Researcher: How does a nanobody grip a site where exposed leucine, methionine and proline side chains lie among charged groups? It must cover the nonpolar surface without stranding polar atoms away from water. The target is the Stage 0 sporulation protein A homolog from a Lachnospiraceae bacterium.

Target: MPVRILVIDDEKPLLHMMTDTLHRVCSKQDEIVSFSSAKELRRCEDRHFDVAFIDVRLGNISGVTFAKELLKDSPKCNIIYVTADDTVQAGIFSTRPSGYILKPYTDEEIRAELDNLRYPVSK

Starting nanobody: QVQLVESGGGLVQAGGSLRLSCVVSGSISSFSYIGWYRQAPGKQRELVAAIIYGGSTYYVDSVKGRFTISKDNAKKTVYLQMNSLKPEDTADYFCNLKNVGRKRLDVWGQGTQVTVSS

The two are predicted to dock like this:
Amino acid sequence: MPVRILVIDDEKPLLHMMTDTLHRVCSKQDEIVSFSSAKELRRCEDRHFDVAFIDVRLGNISGVTFAKELLKDSPKCNIIYVTADDTVQAGIFSTRPSGYILKPYTDEEIRAELDNLRYPVSK
Amino acid sequence: QVQLVESGGGLVQAGGSLRLSCVVSGSISSFSYIGWYRQAPGKQRELVAAIIYGGSTYYVDSVKGRFTISKDNAKKTVYLQMNSLKPEDTADYFCNLKNVGRKRLDVWGQGTQVTVSS
């Protein structure tokens, strides 16, 4: 069963970098969905995701706020935050994340997070 | 106190080439990406190409295969090599340095005009 992975980052070059990394480390059968803004979730027909890589800062809004909205439709989605700094965002732990990654990251770090998910995924 | 100065714009016939330069004063070791944007009259400024920390590059579809972004760390210069130019590439071209982390930066150059005649 393919894993359905969400990536969200409002900086398109950085969104591309994560998507490109996931294409290298994931199965070719896995589905990678990318958003450049939080409002794309409301336009998305299938809001069920197994894994979500969420930038902690999405322009002027919090990645934590986006994760909470996502979890309403995908309560067992594995949230992995991606951050450029080590400042803890308010409410991050209430989303029960599977992990988070400090930029810059490596393919091995992305693989390690995918191998250590909180919720099981169908393969 | 990071400053960006673009150069290399001009008038060129369709099919021609130009190389834009963006000289960065100050430190560029702390950035998320450095990008080239363009703005045609009456249109919004749009990203064209970026060089990302770690050396990866990003291009919008309309320029893939024609434009190449590169950098020379010794000269603190980011280049945009533009080949096979089309009239649609006519715009003001701007260099931008962004850091989205704790030490946020969003610095723009003054722009350089590129005009591609048919």

Modeller: All structures and binding effects here are predictions, not measurements. Numbering is sequential along each chain, not an antibody scheme, and every change is to the binder. Each trial is compared with the incumbent, the best design so far.

Researcher: Take tyrosines 53 and 58 to phenylalanine, in CDR2. Tyr53 touches target Leu14, Met17 and Pro104; Tyr58 touches target Pro13 and His16.

Modeller: Predicted binding is reduced. Both rings keep their partners, so the contacts don't explain why removing the hydroxyls matters.

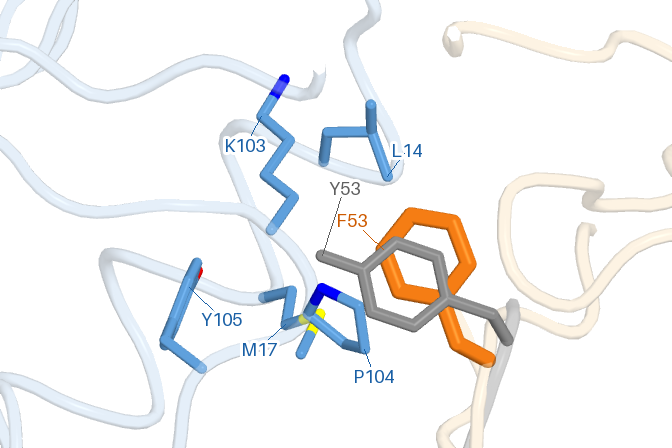
Tyrosine 53 (gray) to phenylalanine (orange), with target Leu14, Met17 and Pro104 in blue. Each close-up shows one of several predicted models, with close polar atoms joined by dashes; the discussion ignores those that don't recur across predictions.

Researcher: What about isoleucine 52 to threonine and threonine 57 to leucine, also in CDR2? Ile52 meets target Pro13 and Met17, while Thr57 grazes target His16.

Modeller: Predicted binding is improved, and both changes carry forward. Thr52 adds target Leu14, and Leu57's backbone hydrogen-bonds to target His16. Binder Ser56 and Tyr58 gain target Met17 and Lys12, respectively. The smaller threonine may let the loop settle closer, though neither change is isolated.

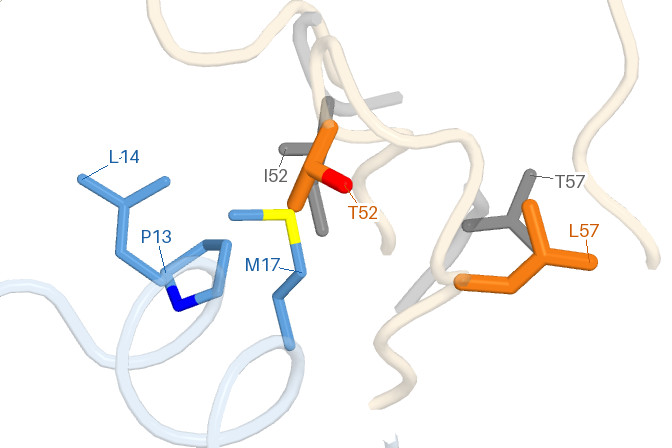
Isoleucine 52 to threonine and threonine 57 to leucine, with target Pro13, Leu14 and Met17.

Researcher: And serine 32 to asparagine in CDR1, with threonine 52 to isoleucine? Both old residues touch target Leu14, and Thr52 also meets Pro13 and Met17.

Modeller: The calculation strongly disfavors this. Asn32 makes no lasting contact, the nanobody shifts, and binder Tyr33 loses target Glu11 while Lys98 forms a salt bridge to it. Ile52 keeps threonine's partners, but its bulk may unseat the loop.

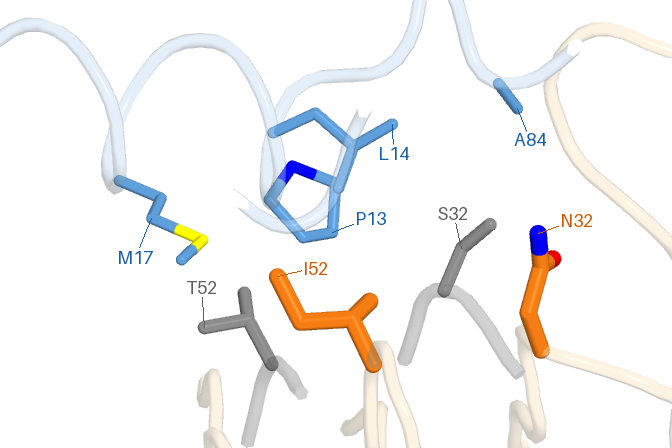
Threonine 52 to isoleucine and serine 32 to asparagine, with target Pro13, Leu14, Met17 and Ala84.

Researcher: Glycine 54 to leucine and leucine 57 to lysine? Gly54 brushes target Met17; Leu57's backbone bonds to target His16.

Modeller: Predicted binding is essentially unchanged, so the incumbent stays. Leu54 rests against target Met17, while Thr52 loses target Leu14. Lys57 keeps the hydrogen bond, presumably because the backbone supplies it.

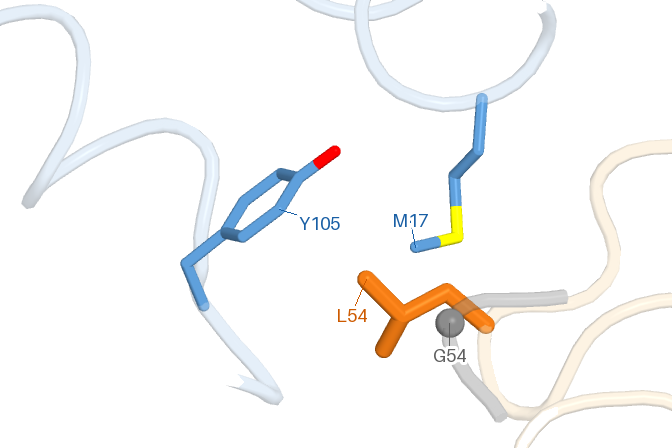
Glycine 54 to leucine, with target Met17 and Tyr105.

Researcher: Consider tyrosine 53 to valine, with valine 100 to tyrosine in CDR3. Tyr53 spans target Leu14, Met17, Lys103 and Pro104; Val100 touches target Glu11.

Modeller: The modelled interface deteriorates. Tyr100 hydrogen-bonds to target Glu11 and reaches Leu14, but Val53 only skims target Pro104. Valine is probably too short to replace the ring.

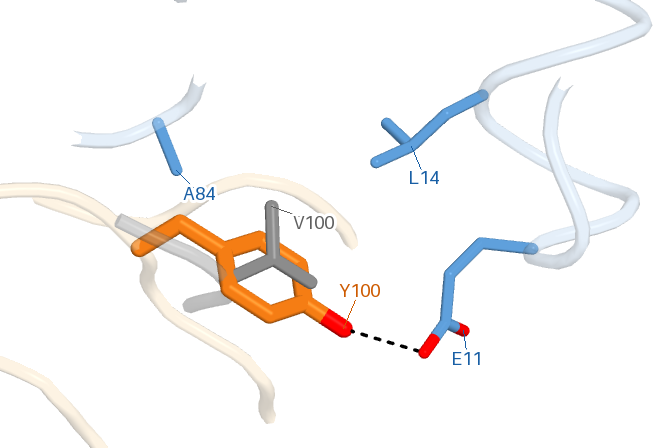
Valine 100 to tyrosine, with target Glu11, Leu14 and Ala84, the old binder overlaid on the new pose.

Researcher: Threonine 52 to serine and serine 56 to proline? Thr52 sits against target Pro13, Leu14 and Met17; Ser56 touches target Met17 and hydrogen-bonds to Asp20.

Modeller: The predicted effect is strongly negative, with no reliable placement of the binder. Proline removes a hydroxyl and restricts the backbone, while serine lacks threonine's methyl; either could unsettle CDR2.

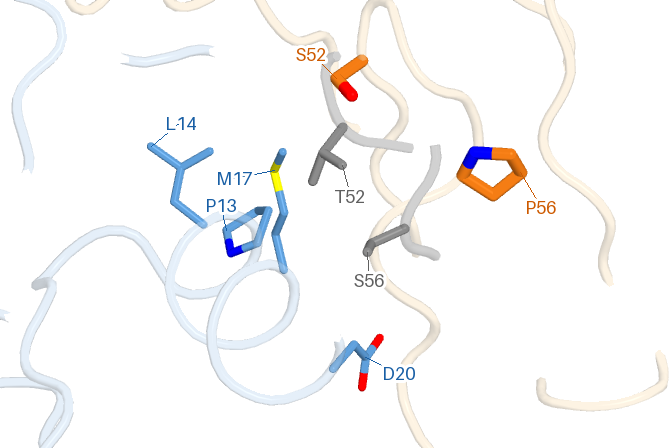
Threonine 52 to serine and serine 56 to proline, with target Pro13, Met17 and Asp20.

Researcher: How about tyrosine 33 to serine and tyrosine 53 to leucine? Tyr33, in CDR1, hydrogen-bonds to target Glu11 and covers Pro13 and Leu14. Tyr53 spans the patch around target Met17 and Pro104.

Modeller: Predicted binding is greatly reduced. No trustworthy arrangement emerges, perhaps because removing both rings sacrifices too much nonpolar coverage.

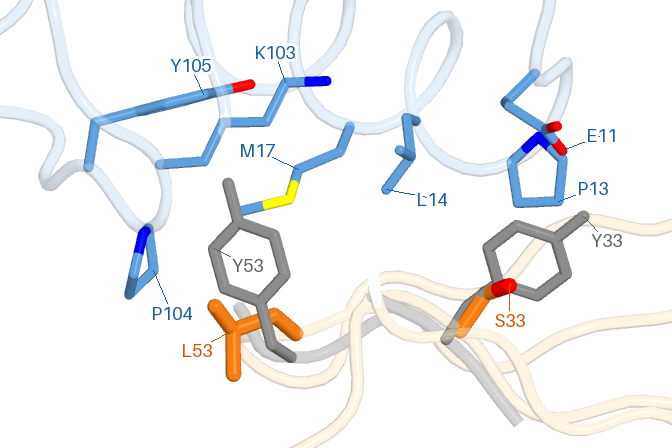
Tyrosine 53 to leucine and tyrosine 33 to serine, with target Glu11, Leu14, Met17 and Pro104.

Researcher: Threonine 52 to asparagine and leucine 57 to aspartate? Thr52 contacts target Pro13, Leu14 and Met17; Leu57 bonds to target His16.

Modeller: These are predicted to destabilize the complex severely. Asn52 retains only target Met17, and Asp57 loses the backbone bond, just grazing target Met17 and Asp20. An amide may suit this nonpolar patch poorly, and the aspartates may repel.

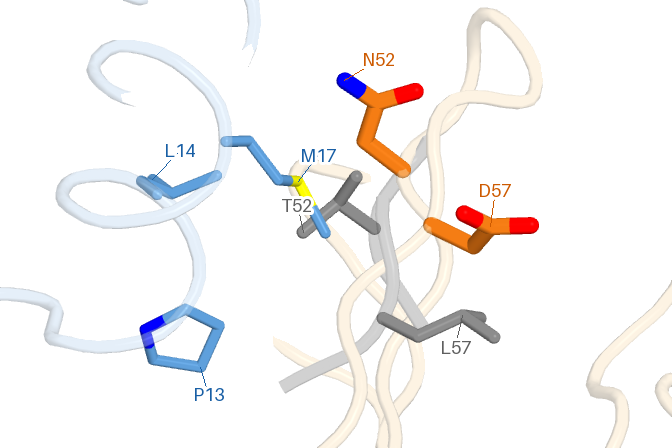
Threonine 52 to asparagine and leucine 57 to aspartate, with target Pro13, Leu14 and Met17.

Researcher: Serine 32 to tyrosine and tyrosine 53 to threonine? Both currently touch target Leu14, with Tyr53 extending to target Met17, Lys103 and Pro104.

Modeller: The calculation disfavors the pair. Tyr32 reaches target Ala84, but Thr53 has no steady partner and Thr52 loses target Pro13 and Leu14. A ring elsewhere apparently doesn't replace the one at 53.

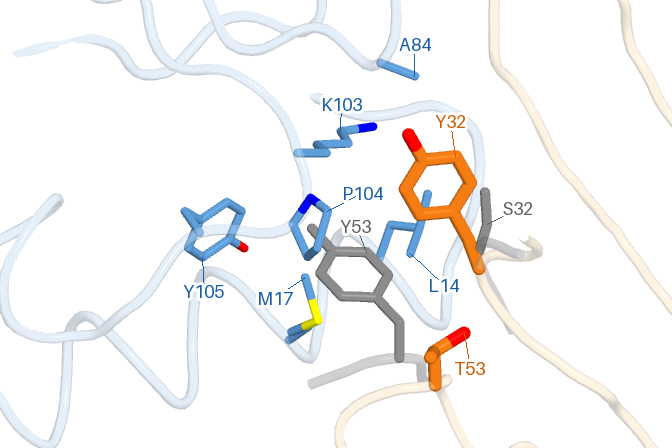
Tyrosine 53 to threonine and serine 32 to tyrosine, with target Leu14, Met17, Ala84 and Pro104.

Researcher: What of threonine 52 to leucine and tyrosine 58 to arginine? Thr52 meets target Pro13, Leu14 and Met17; Tyr58 lies along target Lys12, Pro13 and His16.

Modeller: Predicted binding is sharply reduced, and the binder's position is uncertain. Leucine may crowd a tight space, and arginine may be repelled by target Lys12.

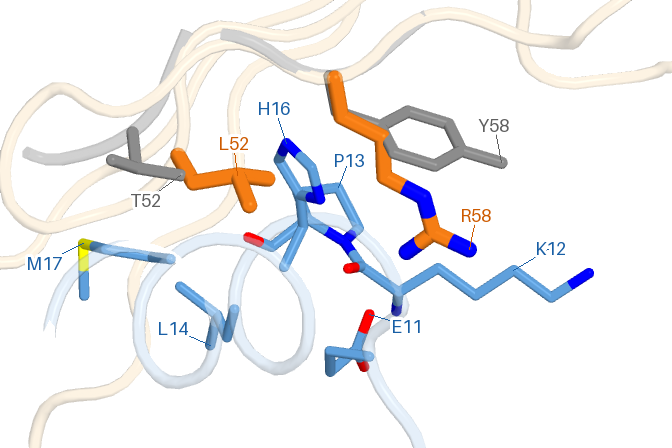
Tyrosine 58 to arginine and threonine 52 to leucine, overlaid on the earlier pose, with target Lys12, Pro13, His16 and Met17.

Researcher: Threonine 52 to tyrosine and tyrosine 53 to isoleucine? These neighbors share target Leu14 and Met17.

Modeller: This trial is heavily disfavored by the calculation. Without a dependable pose, I can only infer too much bulk at 52, too little reach at 53, or both.

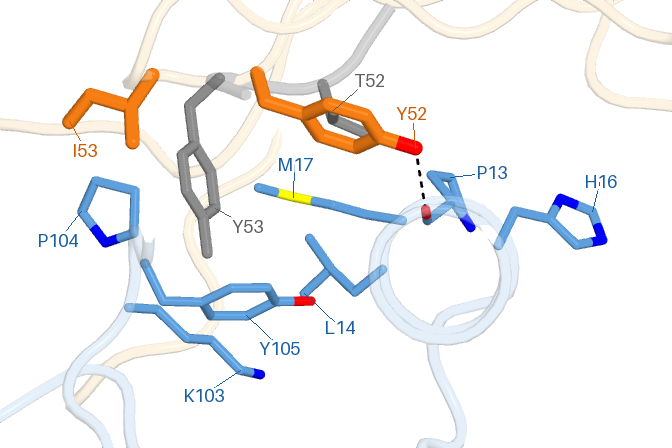
Threonine 52 to tyrosine and tyrosine 53 to isoleucine, with target Pro13, Leu14, Met17 and Pro104.

Researcher: Tyrosine 33 to phenylalanine and leucine 57 to isoleucine? The old residues hydrogen-bond to target Glu11 and His16, respectively.

Modeller: The predicted effect is about neutral, and the incumbent remains. Phe33 loses its bond but still covers target Glu11, Pro13 and Leu14, suggesting the ring matters more than the hydroxyl. Ile57 preserves the backbone bond.

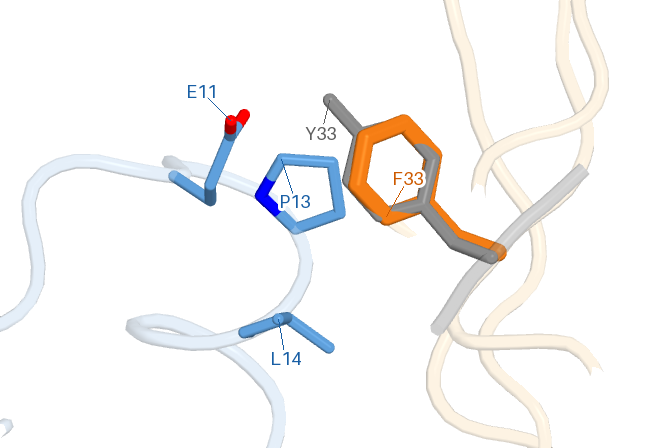
Tyrosine 33 to phenylalanine, with target Glu11, Pro13 and Leu14.

Researcher: Serine 56 to alanine and leucine 57 to asparagine? Their present hydrogen-bond partners are target Asp20 and His16.

Modeller: The predicted effect is negative. Asn57 keeps the backbone bond, and Ala56 touches target Met17 but cannot bond to Asp20. The missing hydroxyl is a likely cause, though asparagine may contribute.

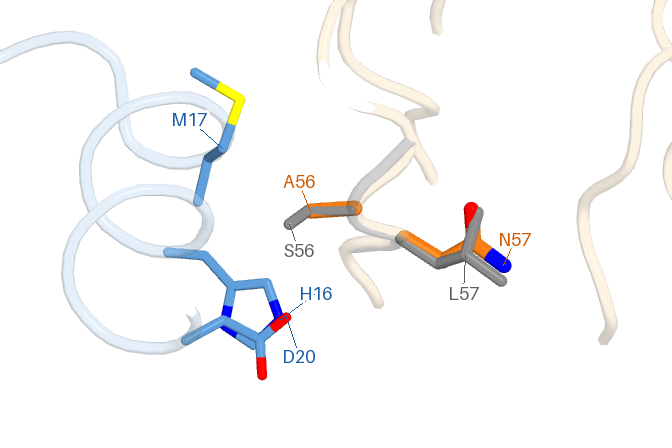
Serine 56 to alanine and leucine 57 to asparagine, with target His16, Met17 and Asp20.

Researcher: Serine 32 to methionine, with arginine 102 to tryptophan in CDR3? Ser32 touches target Leu14. Arg102 forms a salt bridge with target Asp86, contacts Asp85 and hydrogen-bonds to Thr87.

Modeller: Predicted binding is roughly unchanged, so neither is kept. Met32 touches target Leu14, Ala84 and Lys103, and Trp102 lies against target Arg57 and Ala84. Added packing may offset the lost salt bridge.

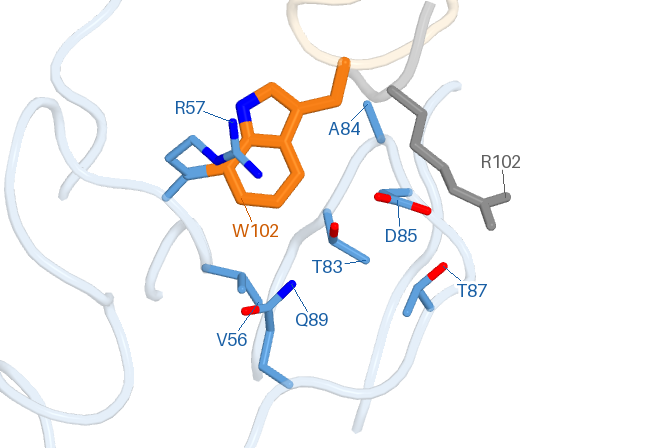
Arginine 102 to tryptophan, with target Arg57, Ala84, Asp85 and Thr87.

Researcher: Serine 32 to asparagine and glycine 54 to leucine? Ser32 meets target Leu14, and Gly54 hardly reaches target Met17.

Modeller: Together they are predicted to stabilize the complex, giving a new incumbent. Asn32 has no persistent contact, but Leu54 covers target Met17. Binder Phe31 gains target Pro104, Val100 gains target Lys103, and Tyr53 hydrogen-bonds to target Tyr105's backbone, while some packing around target Pro13 is lost. Both changes appeared earlier with other partners and no gain, so the benefit may depend on how the loops settle together.

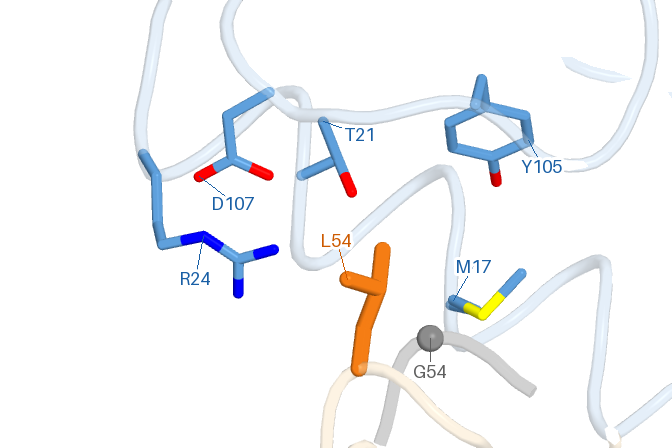
Glycine 54 to leucine, with target Met17, Thr21, Arg24 and Tyr105.

Researcher: Phenylalanine 31 to leucine in CDR1, with serine 56 to arginine? Phe31 touches target Pro104; Ser56 touches target Met17 and bonds to Asp20.

Modeller: The modelled interface deteriorates greatly. The binder shifts, Leu31 disengages, and the bonds to target Asp20 and Tyr105 disappear. Arg56 lies near target Arg24, so repulsion plausibly contributes.

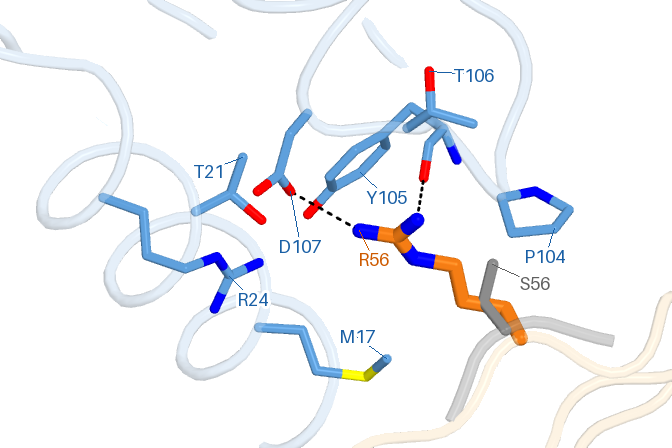
Serine 56 to arginine, with target Met17, Thr21 and Arg24, the old binder overlaid on the new pose.

Researcher: Alanine 50 to lysine and serine 56 to valine, both in CDR2? Ala50 sits against target Pro13, and Ser56 against target Met17 and Asp20.

Modeller: The calculation strongly disfavors them and gives no convincing binding mode. Lysine may not fit alanine's space, and valine cannot supply serine's hydrogen bond.

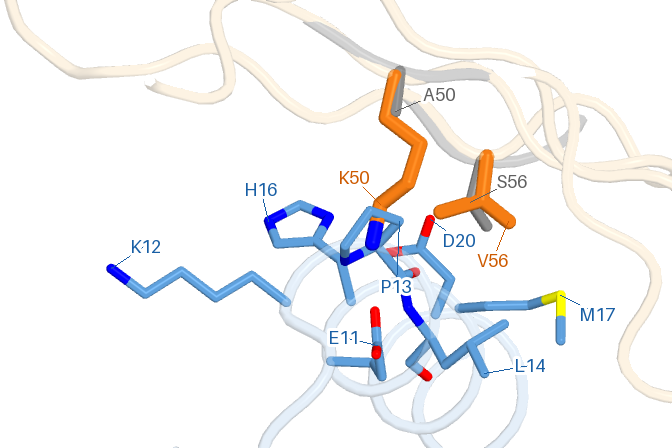
Serine 56 to valine and alanine 50 to lysine, overlaid on the earlier pose, with target Pro13, Met17 and Asp20.

Researcher: Phenylalanine 31 to serine and tyrosine 58 to phenylalanine? The rings touch target Pro104 and Lys12, respectively.

Modeller: Predicted binding is reduced. Ser31 still reaches target Pro104, and Phe58 touches target Lys12, Pro13 and His16, so the contacts offer no clear explanation. Both trials with Phe58 are disfavored, hinting that the hydroxyl matters, but neither isolates it.

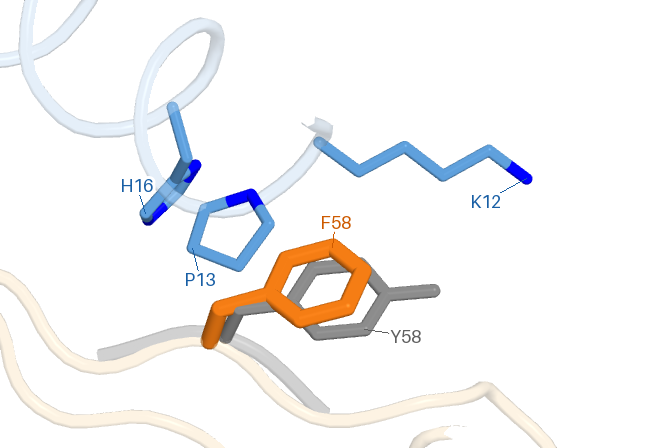
Tyrosine 58 to phenylalanine, with target Lys12, Pro13 and His16.

Researcher: Which design is best overall?

Modeller: The one combining serine 32 to asparagine, isoleucine 52 to threonine, glycine 54 to leucine and threonine 57 to leucine. Predicted binding is greatly improved over the start, with moderate confidence in the modelled interface.

Final nanobody: QVQLVESGGGLVQAGGSLRLSCVVSGSISSFNYIGWYRQAPGKQRELVAAITYLGSLYYVDSVKGRFTISKDNAKKTVYLQMNSLKPEDTADYFCNLKNVGRKRLDVWGQGTQVTVSS

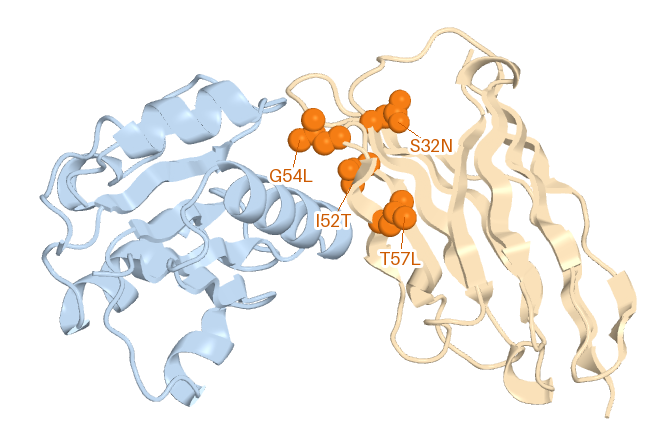
The final complex, target pale blue and binder pale orange, with side chains that differ from the start as orange spheres.

Researcher: What does this target want from a binder?

Modeller: The predictions favor covering target Pro13, Leu14, Met17 and Pro104, chiefly with CDR2. On the binder, that suggests small Ala50, compact Thr52, an aromatic ring at 33, and tyrosines at 53 and 58, with Phe31 and Leu54 extending the coverage.

They also favor hydrogen bonds around that patch, from Ser56 to target Asp20, from Tyr53 to target Tyr105's backbone, and from the backbone at 57 to target His16. Leucine, isoleucine and lysine all appear acceptable at 57, and Arg102's salt bridge seems replaceable.

They disfavor designs with larger residues at 52, shorter nonaromatic ones at 53, no hydroxyl at 56, or Lys50, Asp57 or Arg58. Because the changes come in pairs, each single-position preference remains an inference.